# Designing a minibinder for a bacterial HI0074 family protein

The target was a bacterial nucleotidyltransferase substrate binding protein of the HI0074 family.

Target sequence: MDNDVRWKQRLDNFRKAILQLTEFIEKPELNKFEKQGLIQCFEYTFELAWKTMKDYLEEQGFTIKSPRMAIQTGFQIQLLQDGHVWIDALEKRNLMAHTYDENLTNEAEGLIRTSYYAMLQALFCALEGMA

Starting binder sequence: EEKKLTADEYFEKFKEYYEEYRAEGLSPEEAFIEANNKALKLIIKSGNEEALEAFLKKISEFRDEVL

Backbone model:
Amino acid sequence: MDNDVRWKQRLDNFRKAILQLTEFIEKPELNKFEKQGLIQCFEYTFELAWKTMKDYLEEQGFTIKSPRMAIQTGFQIQLLQDGHVWIDALEKRNLMAHTYDENLTNEAEGLIRTSYYAMLQALFCALEGMA
Amino acid sequence: EEKKLTADEYFEKFKEYYEEYRAEGLSPEEAFIEANNKALKLIIKSGNEEALEAFLKKISEFRDEVL
């Protein structure tokens, strides 16, 4: 196992997940099935994002025991500029993961489009600049 | 009338794609991303809401093992 490049390997997977998420975002109108696909894609992209950040922070010498700790530490060292958006996304992730309610699906789509997609891109760009 | 695929059949297609990507040398995480994208596009085009919901549940369980 190549431990000294772990976050860089995961960063590549994070990139691929963002590209798949982008395909949904670039469609101005999604049908109800595509909205569910968007949310699923966000779920695993978000998980890759905080795990990549965790791997990076651990390489920097931090001990990270939770997604919330990763976000807080990332904000503290100015890796993240939008820590409040990250915490909001973390809290709503579990709510989104098990919904088939059309109203909740539409709300999740709106949050992803207006806030969370840019949040994920910002972290990716920050980490890519350090690879 | 064209036979509709079940969630199990779509999940089997996902697993076939996953194993193909693994055989090509992709890591479990990378293979999941690619296989899921391919299978998801196929099932979304079908318009089968019940199959999609069940498929996403099966994918979530599989994802927990590889991510």
């Amino acid at each position: 196992m190549d431990n000294d490049v772990r976050w860089k390997q995961r960063l590549d997977n994070f990139r691929k997940a963002i590209l798949q998420l982008t395909e949904f975002i670039e469609k101005p109108e999604l049908n109800k099935f595509e909205k569910q696909g968007l949310i699923q894609c966000f779920e695993y992209t978000f998980e890759l994002a905080w795990k990549t950040m965790k791997d990076y922070l651990e390489e920097q010498g931090f001990t990270i025991k939770s997604p919330r700790m990763a976000i807080q530490t990332g904000f503290q060292i100015q890796l993240l500029q939008d820590g409040h958006v990250w915490i909001d996304a973390l809290e709503k992730r579990n709510l989104m993961a098990h919904t088939y309610d059309e109203n909740l699906t539409n709300e999740a789509e709106g949050l992803i489009r207006t806030s969370y997609y840019a949040m994920l891109q910002a972290l990716f760009c920050a980490l890519e600049g350090m690879a | 009338e064209e036979k509709k695929l079940t969630a199990d059949e779509y999940f089997e297609k996902f697993k076939e794609y996953y194993e193909e990507y693994r055989a090509e040398g992709l890591s479990p995480e990378e293979a999941f991303i690619e296989a899921n994208n391919k299978a998801l596009k196929l099932i979304i085009k079908s318009g089968n809401e019940e199959a999609l919901e069940a498929f996403l549940k099966k994918i979530s369980e599989f994802r927990d093992e590889v991510l």

The structures here were all predicted, and every statement about binding was computed from them rather than measured.

## Around the target's Phe33, Gln40 and Arg10

The first mutant had lysine in place of the binder's Gly47, a loop residue that only grazed the target's Phe33. Its predicted affinity was far higher than that of the starting design, and it became the best design so far. Lys47 lay against Phe33, while the binder's Glu49 stopped doing so. Lysine's long hydrocarbon stem probably covered the ring as glycine could not.

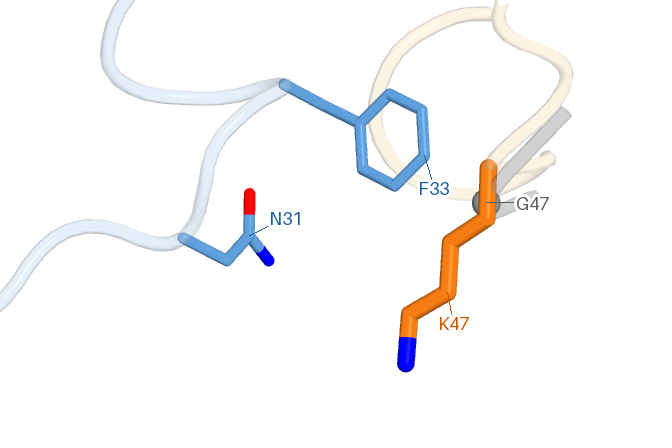
Lysine in place of Gly47 near the target's Asn31 and Phe33, with the old residue gray, the new one orange and target residues blue. Dashes in these pictures mark polar contacts in a single prediction; a bond that most other predictions lack is treated as absent in the text.

Next came aspartate in place of the binder's Asn36, which hydrogen-bonded to the target's Gln40. With aspartate there, predicted binding was far weaker than for the best design so far, and no reliable pose emerged. Aspartate cannot donate a hydrogen bond as asparagine can, and its charge may have been costly to bury.

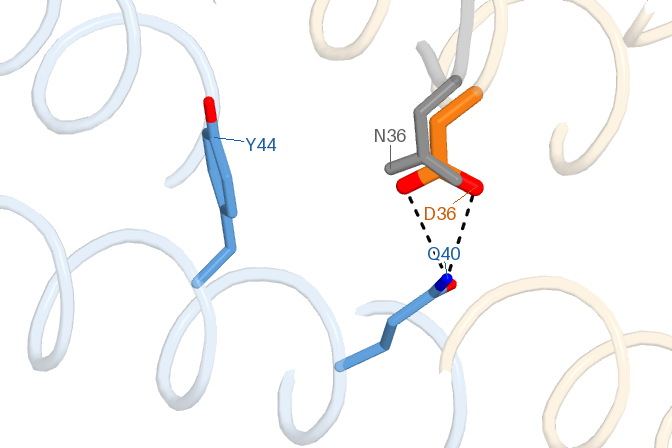
Aspartate in place of Asn36, with the target's Gln40 and Tyr44.

A double mutant put tyrosine in place of the binder's Glu29 and proline in place of Glu53. Glu29 had formed a salt bridge with the target's Arg10 and a hydrogen bond with Asn13, while Glu53 rested on the target's Tyr100. Under these substitutions, modelled binding was much worse, and the binder could not be placed with confidence. Either the lost salt bridge or a proline disrupting the binder's third helix could have been responsible.

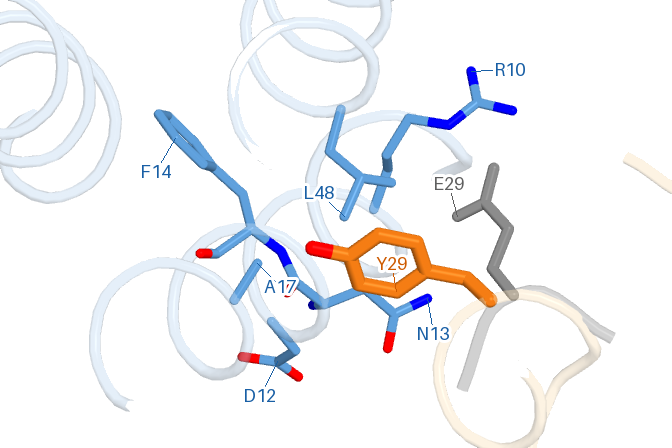
Tyrosine in place of Glu29, laid onto the earlier design's pose, near the target's Arg10, Asn13 and Leu48.

Another mutant had asparagine in place of the binder's Glu49, the salt-bridge partner of the target's Lys32. Its predicted affinity was lower than that of the best design so far. Asn49 merely brushed the target's Phe33, suggesting that the lost charge pair had been useful.

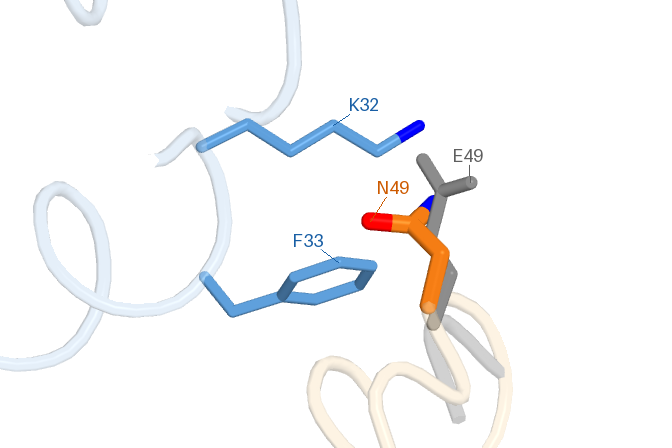
Asparagine in place of Glu49, with the target's Lys32 and Phe33.

## The target's Arg10 patch and the binder's helices

Tyrosine in place of the binder's Glu29, the partner of the target's Arg10, was then combined with lysine in place of Arg63, which paired with the target's Glu43 and leaned on Tyr44. With both present, predicted binding was far weaker, and the pose was uncertain. Suspicion fell on the tyrosine, shared with the earlier double mutant, though it was never tested alone.

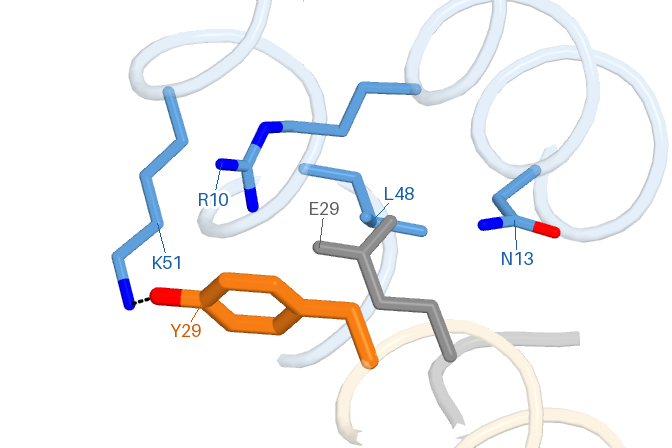
Tyrosine in place of Glu29, with the target's Arg10, Asn13, Leu48 and Lys51.

Glutamine in place of the binder's Glu29 kept the shape of the side chain facing the target's Arg10 and Asn13 but removed its charge. Under this substitution, computed binding was worse. Gln29 still touched Asn13, but the salt bridge and hydrogen bond were gone, and the binder's Ile33 lost the target's Leu48. The negative charge itself seemed to matter.

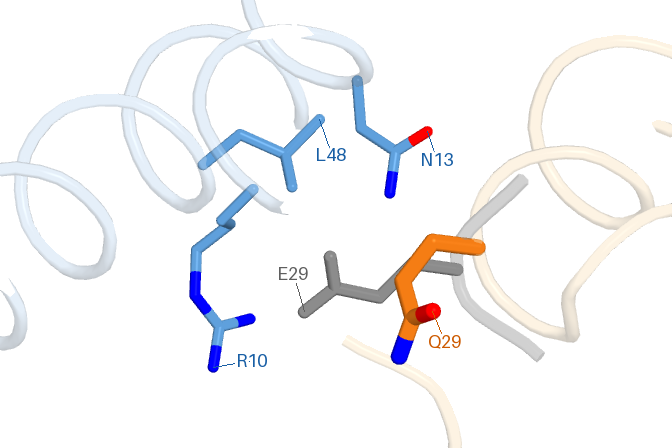
Glutamine in place of Glu29, with the target's Arg10, Asn13 and Leu48.

The next mutant had valine in place of the binder's Leu40, which sat against the target's Gly37, and isoleucine in place of Lys47, which covered the target's Phe33. Its predicted affinity was far below that of the best design so far, with no dependable pose. Valine may have been too short to fill the space over the glycine, or branched isoleucine may have suited the loop poorly.

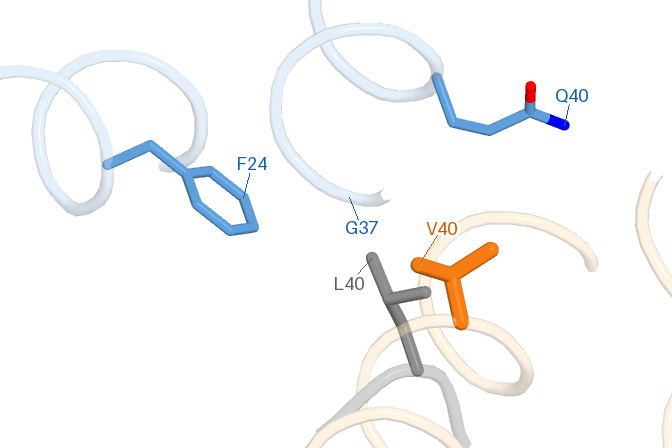
Valine in place of Leu40, with the target's Phe24, Gly37 and Gln40.

Proline in place of the binder's Ala7, away from the interface, came with phenylalanine in place of Leu56, which touched the target's Gln40. With this pair, predicted binding was about the same, and neither was kept. Pro7 made no lasting contact, while Phe56 reached the target's Gln36 as well as Gln40. There was apparently room for a ring, but no evident reward.

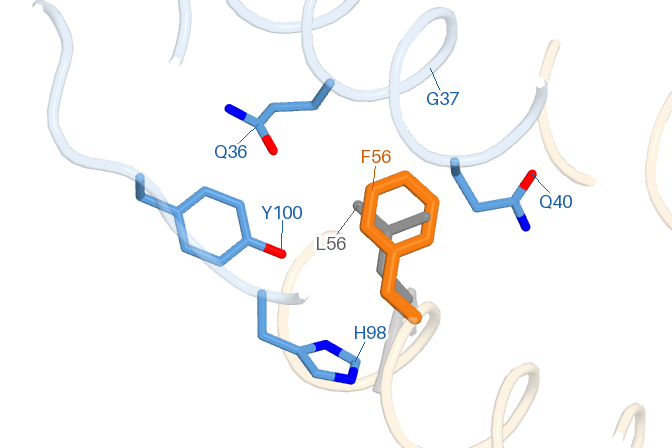
Phenylalanine in place of Leu56, with the target's Gln36, Gln40 and Tyr100.

Arginine in place of the binder's Glu29 reversed the charge opposite the target's Arg10. Under this substitution, modelled binding was much worse, and no convincing complex formed. Repulsion between the arginines was the likely cause, consistent with the milder penalty for neutral glutamine.

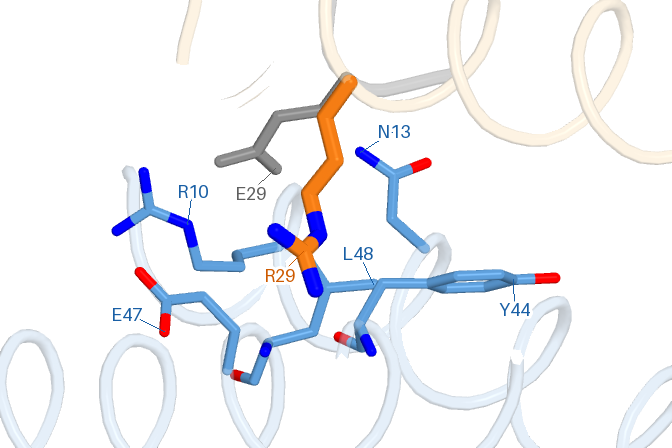
Arginine in place of Glu29, laid onto the earlier design's pose, near the target's Arg10, Asn13 and Glu47.

A broader mutant carried aspartate in place of the binder's Glu29, lysine in place of Glu34, tryptophan in place of Asn48 and glutamine in place of Glu53. On the target, Glu29 had paired with Arg10, Glu34 had skimmed Lys16 and Gln20, Asn48 had grazed Phe33, and Glu53 had rested on Tyr100. Predicted affinity was far lower than for the best design so far. Yet Asp29 kept the salt bridge, Gln53 stayed on Tyr100 and Trp48 still only grazed Phe33. Lys34 had no steady partner, and the binder's Ile33 traded the target's Leu48 for Ala17. These contacts did not explain so large a drop.

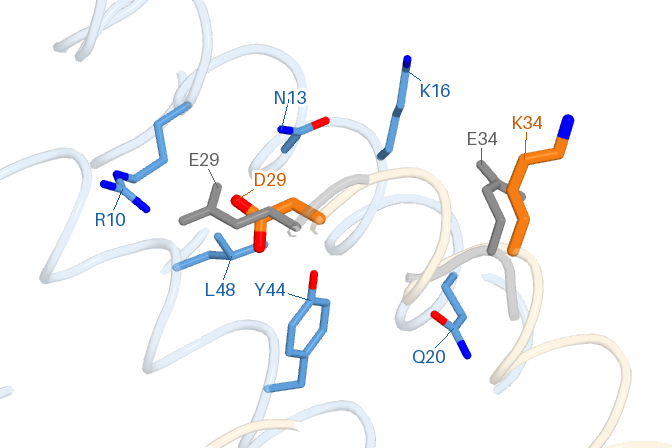
Aspartate in place of Glu29 and lysine in place of Glu34, with the target's Arg10, Asn13, Lys16 and Gln20.

Tyrosine in place of the binder's Phe32, which lay against the target's Tyr44, was paired with arginine in place of Glu34, on the fringe of the target's Lys16 and Gln20. With these changes, predicted binding was far weaker, and the pose was unreliable. The added hydroxyl may not have fitted, or a positive charge near Lys16, also present in the previous mutant, may have been unwelcome.

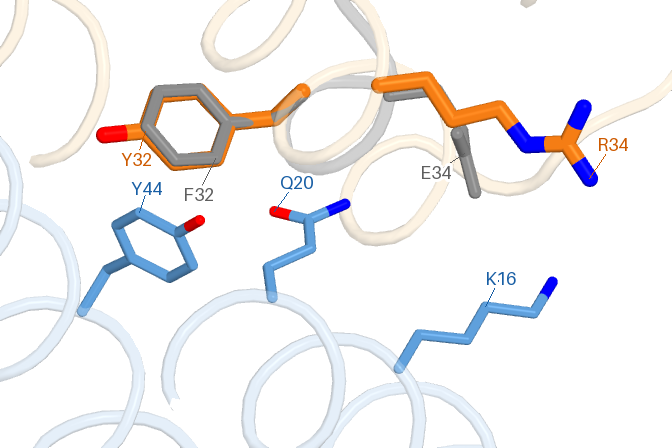
Tyrosine in place of Phe32 and arginine in place of Glu34, laid onto the earlier design's pose, with the target's Lys16, Gln20 and Tyr44.

## The target's Tyr100 and Tyr44

Aspartate in place of the binder's Asn48, at the edge of the target's Phe33, came with lysine in place of Glu53, on the target's Tyr100. Under this pair, computed binding was better, and the mutant became the best design so far. Asp48 remained peripheral, Lys53 lay on Tyr100, and the binder's Ile33 gained a backbone hydrogen bond with the target's Gln20. A positive charge can sit favorably on an aromatic ring, though neither substitution was tested alone.

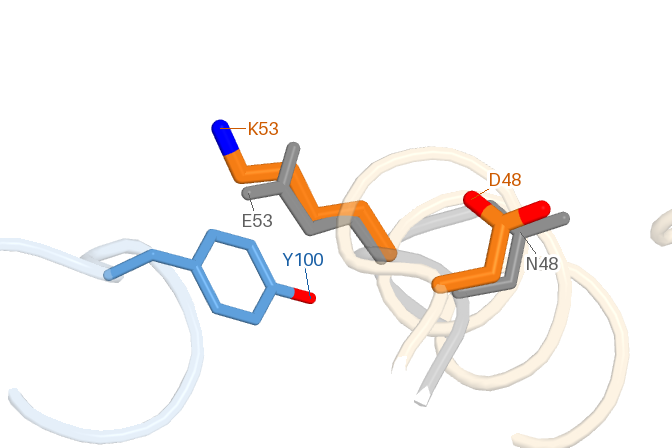
Lysine in place of Glu53 and aspartate in place of Asn48, with the target's Tyr100.

The next mutant had aspartate in place of the binder's Ser27, which hardly reached the target's Asn13, and methionine in place of Arg63, then resting on the target's Tyr44. Its predicted affinity exceeded that of the best design so far, and both substitutions were carried forward. Asp27 hydrogen-bonded to the target's Gln9 and Asn13, while Met63 fitted against Glu43 and Tyr44. The new polar contacts, the nonpolar cover for the tyrosine, or both may have helped.

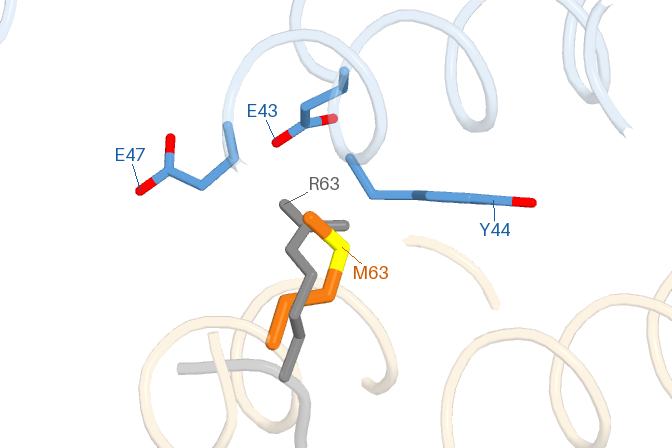
Methionine in place of Arg63, with the target's Glu43, Tyr44 and Glu47.

Then came histidine in place of the binder's Glu30, glutamate in place of Ile33, methionine in place of Lys53 and asparagine in place of Leu67. On the target, Glu30 had paired with Lys16, Ile33 had touched Asn13 and Tyr44, Lys53 had covered Tyr100, and Leu67 had met Tyr44, Glu47 and Lys51. With all of these, predicted binding was far weaker, and no trustworthy pose remained. Burying a charge at position 33 was one plausible cause, and losing the Lys16 salt bridge another.

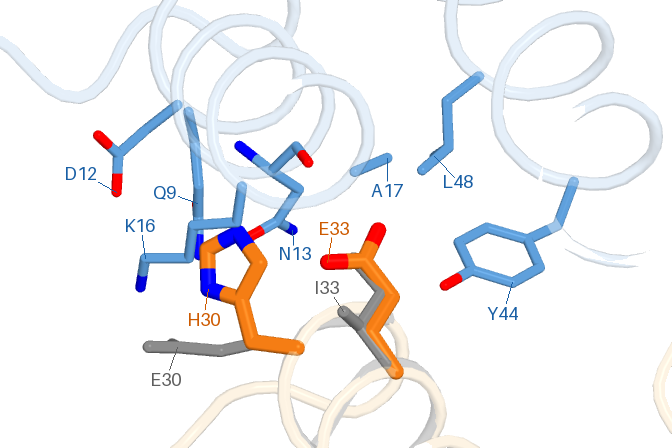
Glutamate in place of Ile33 and histidine in place of Glu30, laid onto the earlier design's pose, with the target's Asn13, Lys16, Tyr44 and Leu48.

## The target's Gln20, Gln40 and Tyr100

Isoleucine in place of the binder's Asn37, which hydrogen-bonded to the target's Gln20, accompanied arginine in place of Ile59, which just reached the target's Gln40. Under these substitutions, modelled binding was much worse. Ile37 touched the target's Gln20 and Phe24, and Arg59 bonded to Gln40 and Glu43. However, position 37 lost its hydrogen bond, as did the binder's Asn36 with Gln40. Arg59 may have displaced a more useful partner.

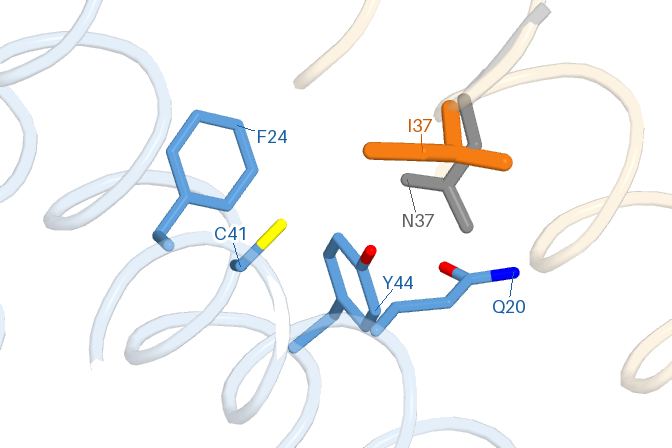
Isoleucine in place of Asn37, with the target's Gln20, Phe24 and Tyr44.

Another mutant had aspartate in place of the binder's Glu29, facing the target's Arg10, and glutamine in place of Asn36, bonded to the target's Gln40. Its predicted affinity roughly matched that of the best design so far, which was retained. Asp29 kept its salt bridge and hydrogen-bonded to the target's Tyr44, while Gln36 held on to Gln40. Preserving the acid and the amide seemed to matter more than their exact lengths.

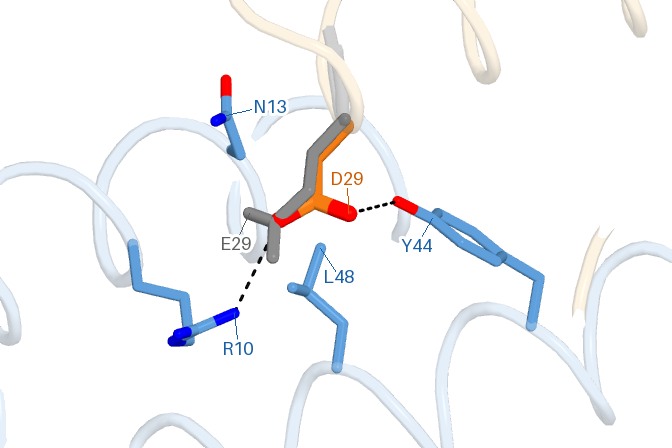
Aspartate in place of Glu29, with the target's Arg10, Asn13, Tyr44 and Leu48.

Methionine in place of the binder's Lys47, on the target's Phe33, was combined with valine in place of Lys53, on the target's Tyr100. With both present, predicted binding was weaker. Met47 stayed on Phe33, and Val53 touched the target's His98, Thr99 and Tyr100. The wider contact did not account for the decline, which may have reflected the loss of positive charge beside either ring.

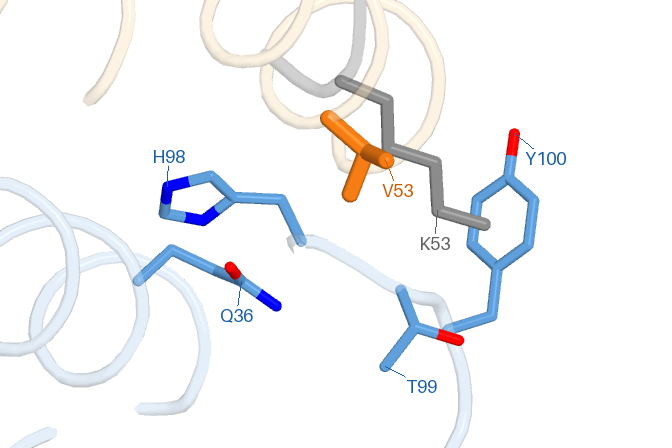
Valine in place of Lys53, with the target's His98, Thr99 and Tyr100.

Histidine in place of the binder's Asn37, the partner of the target's Gln20, arrived with arginine in place of Lys3, lysine in place of Leu26 and valine in place of Ile43, all at positions without steady target contact. Under this set, computed binding was better, and it became the best design so far. His37 lay against Gln20 and hydrogen-bonded to the target's Glu23, while the binder's Ile33 regained the target's Leu48. Histidine was the likeliest contributor, although the others, still off the interface, could have acted indirectly.

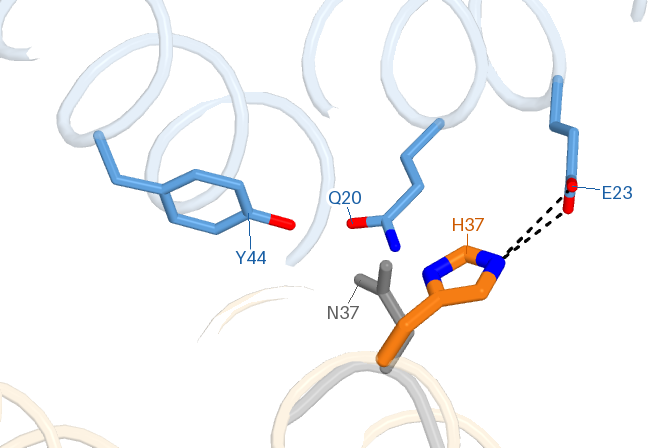
Histidine in place of Asn37, with the target's Gln20, Glu23 and Tyr44.

Arginine in place of the binder's Lys53 offered another positive side chain to the target's Tyr100. Predicted affinity was about the same as for the best design so far, so lysine stayed. Arg53 rested on Tyr100 and hydrogen-bonded to its backbone, but the extra bond apparently added little.

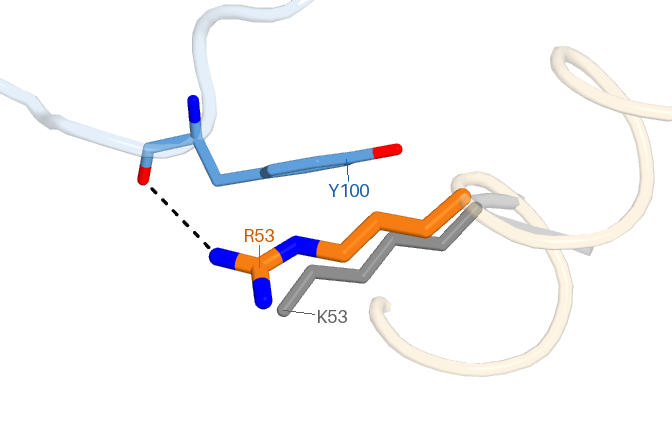
Arginine in place of Lys53, with the target's Tyr100.

## What this target wants from a binder

The best design overall carried Arg3, Lys26, Asp27, His37, Val43, Lys47, Asp48, Lys53 and Met63. It had a confidently modelled interface and was predicted to bind far better than the starting design.

Final binder sequence: EERKLTADEYFEKFKEYYEEYRAEGKDPEEAFIEANHKALKLVIKSKDEEALKAFLKKISEFMDEVL

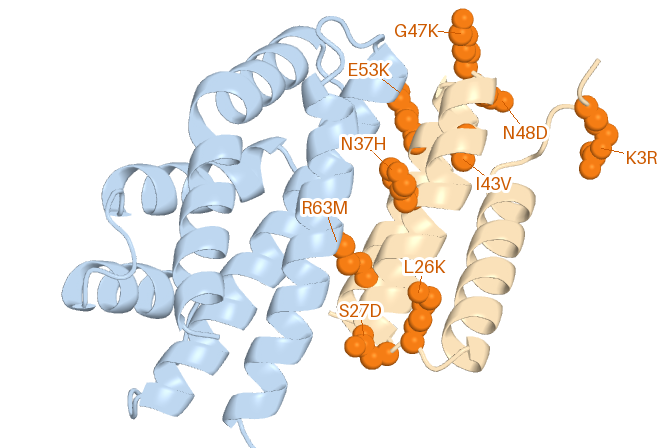
The final complex, with the target pale blue, the binder pale orange and side chains that differ from the start as orange spheres.

The clearest preferences in the predictions were for an acid at binder position 29 facing the target's Arg10, a neutral amide at 36 for Gln40, lysine at 47 over Phe33, and glutamate at 49 for Lys32. Combined substitutions also favored lysine at binder position 53 on the target's Tyr100, where arginine did about as well, along with histidine at 37 near Glu23, aspartate at 27 near Asn13 and methionine at 63 on Tyr44. The binder's nonpolar Phe32, Ile33, Leu40, Ile44, Leu52 and Leu56 supplied much of the remaining packing, while Glu30 and Lys41 paired with the target's Lys16 and Glu23.

The predictions disfavored a neutral or positive residue at binder position 29, aspartate at 36 and asparagine at 49. Less certainly, they argued against a positive charge at 34, a charge at 33, a shorter side chain at 40 and proline in the third helix. Extra contacts alone did not reliably improve predicted binding.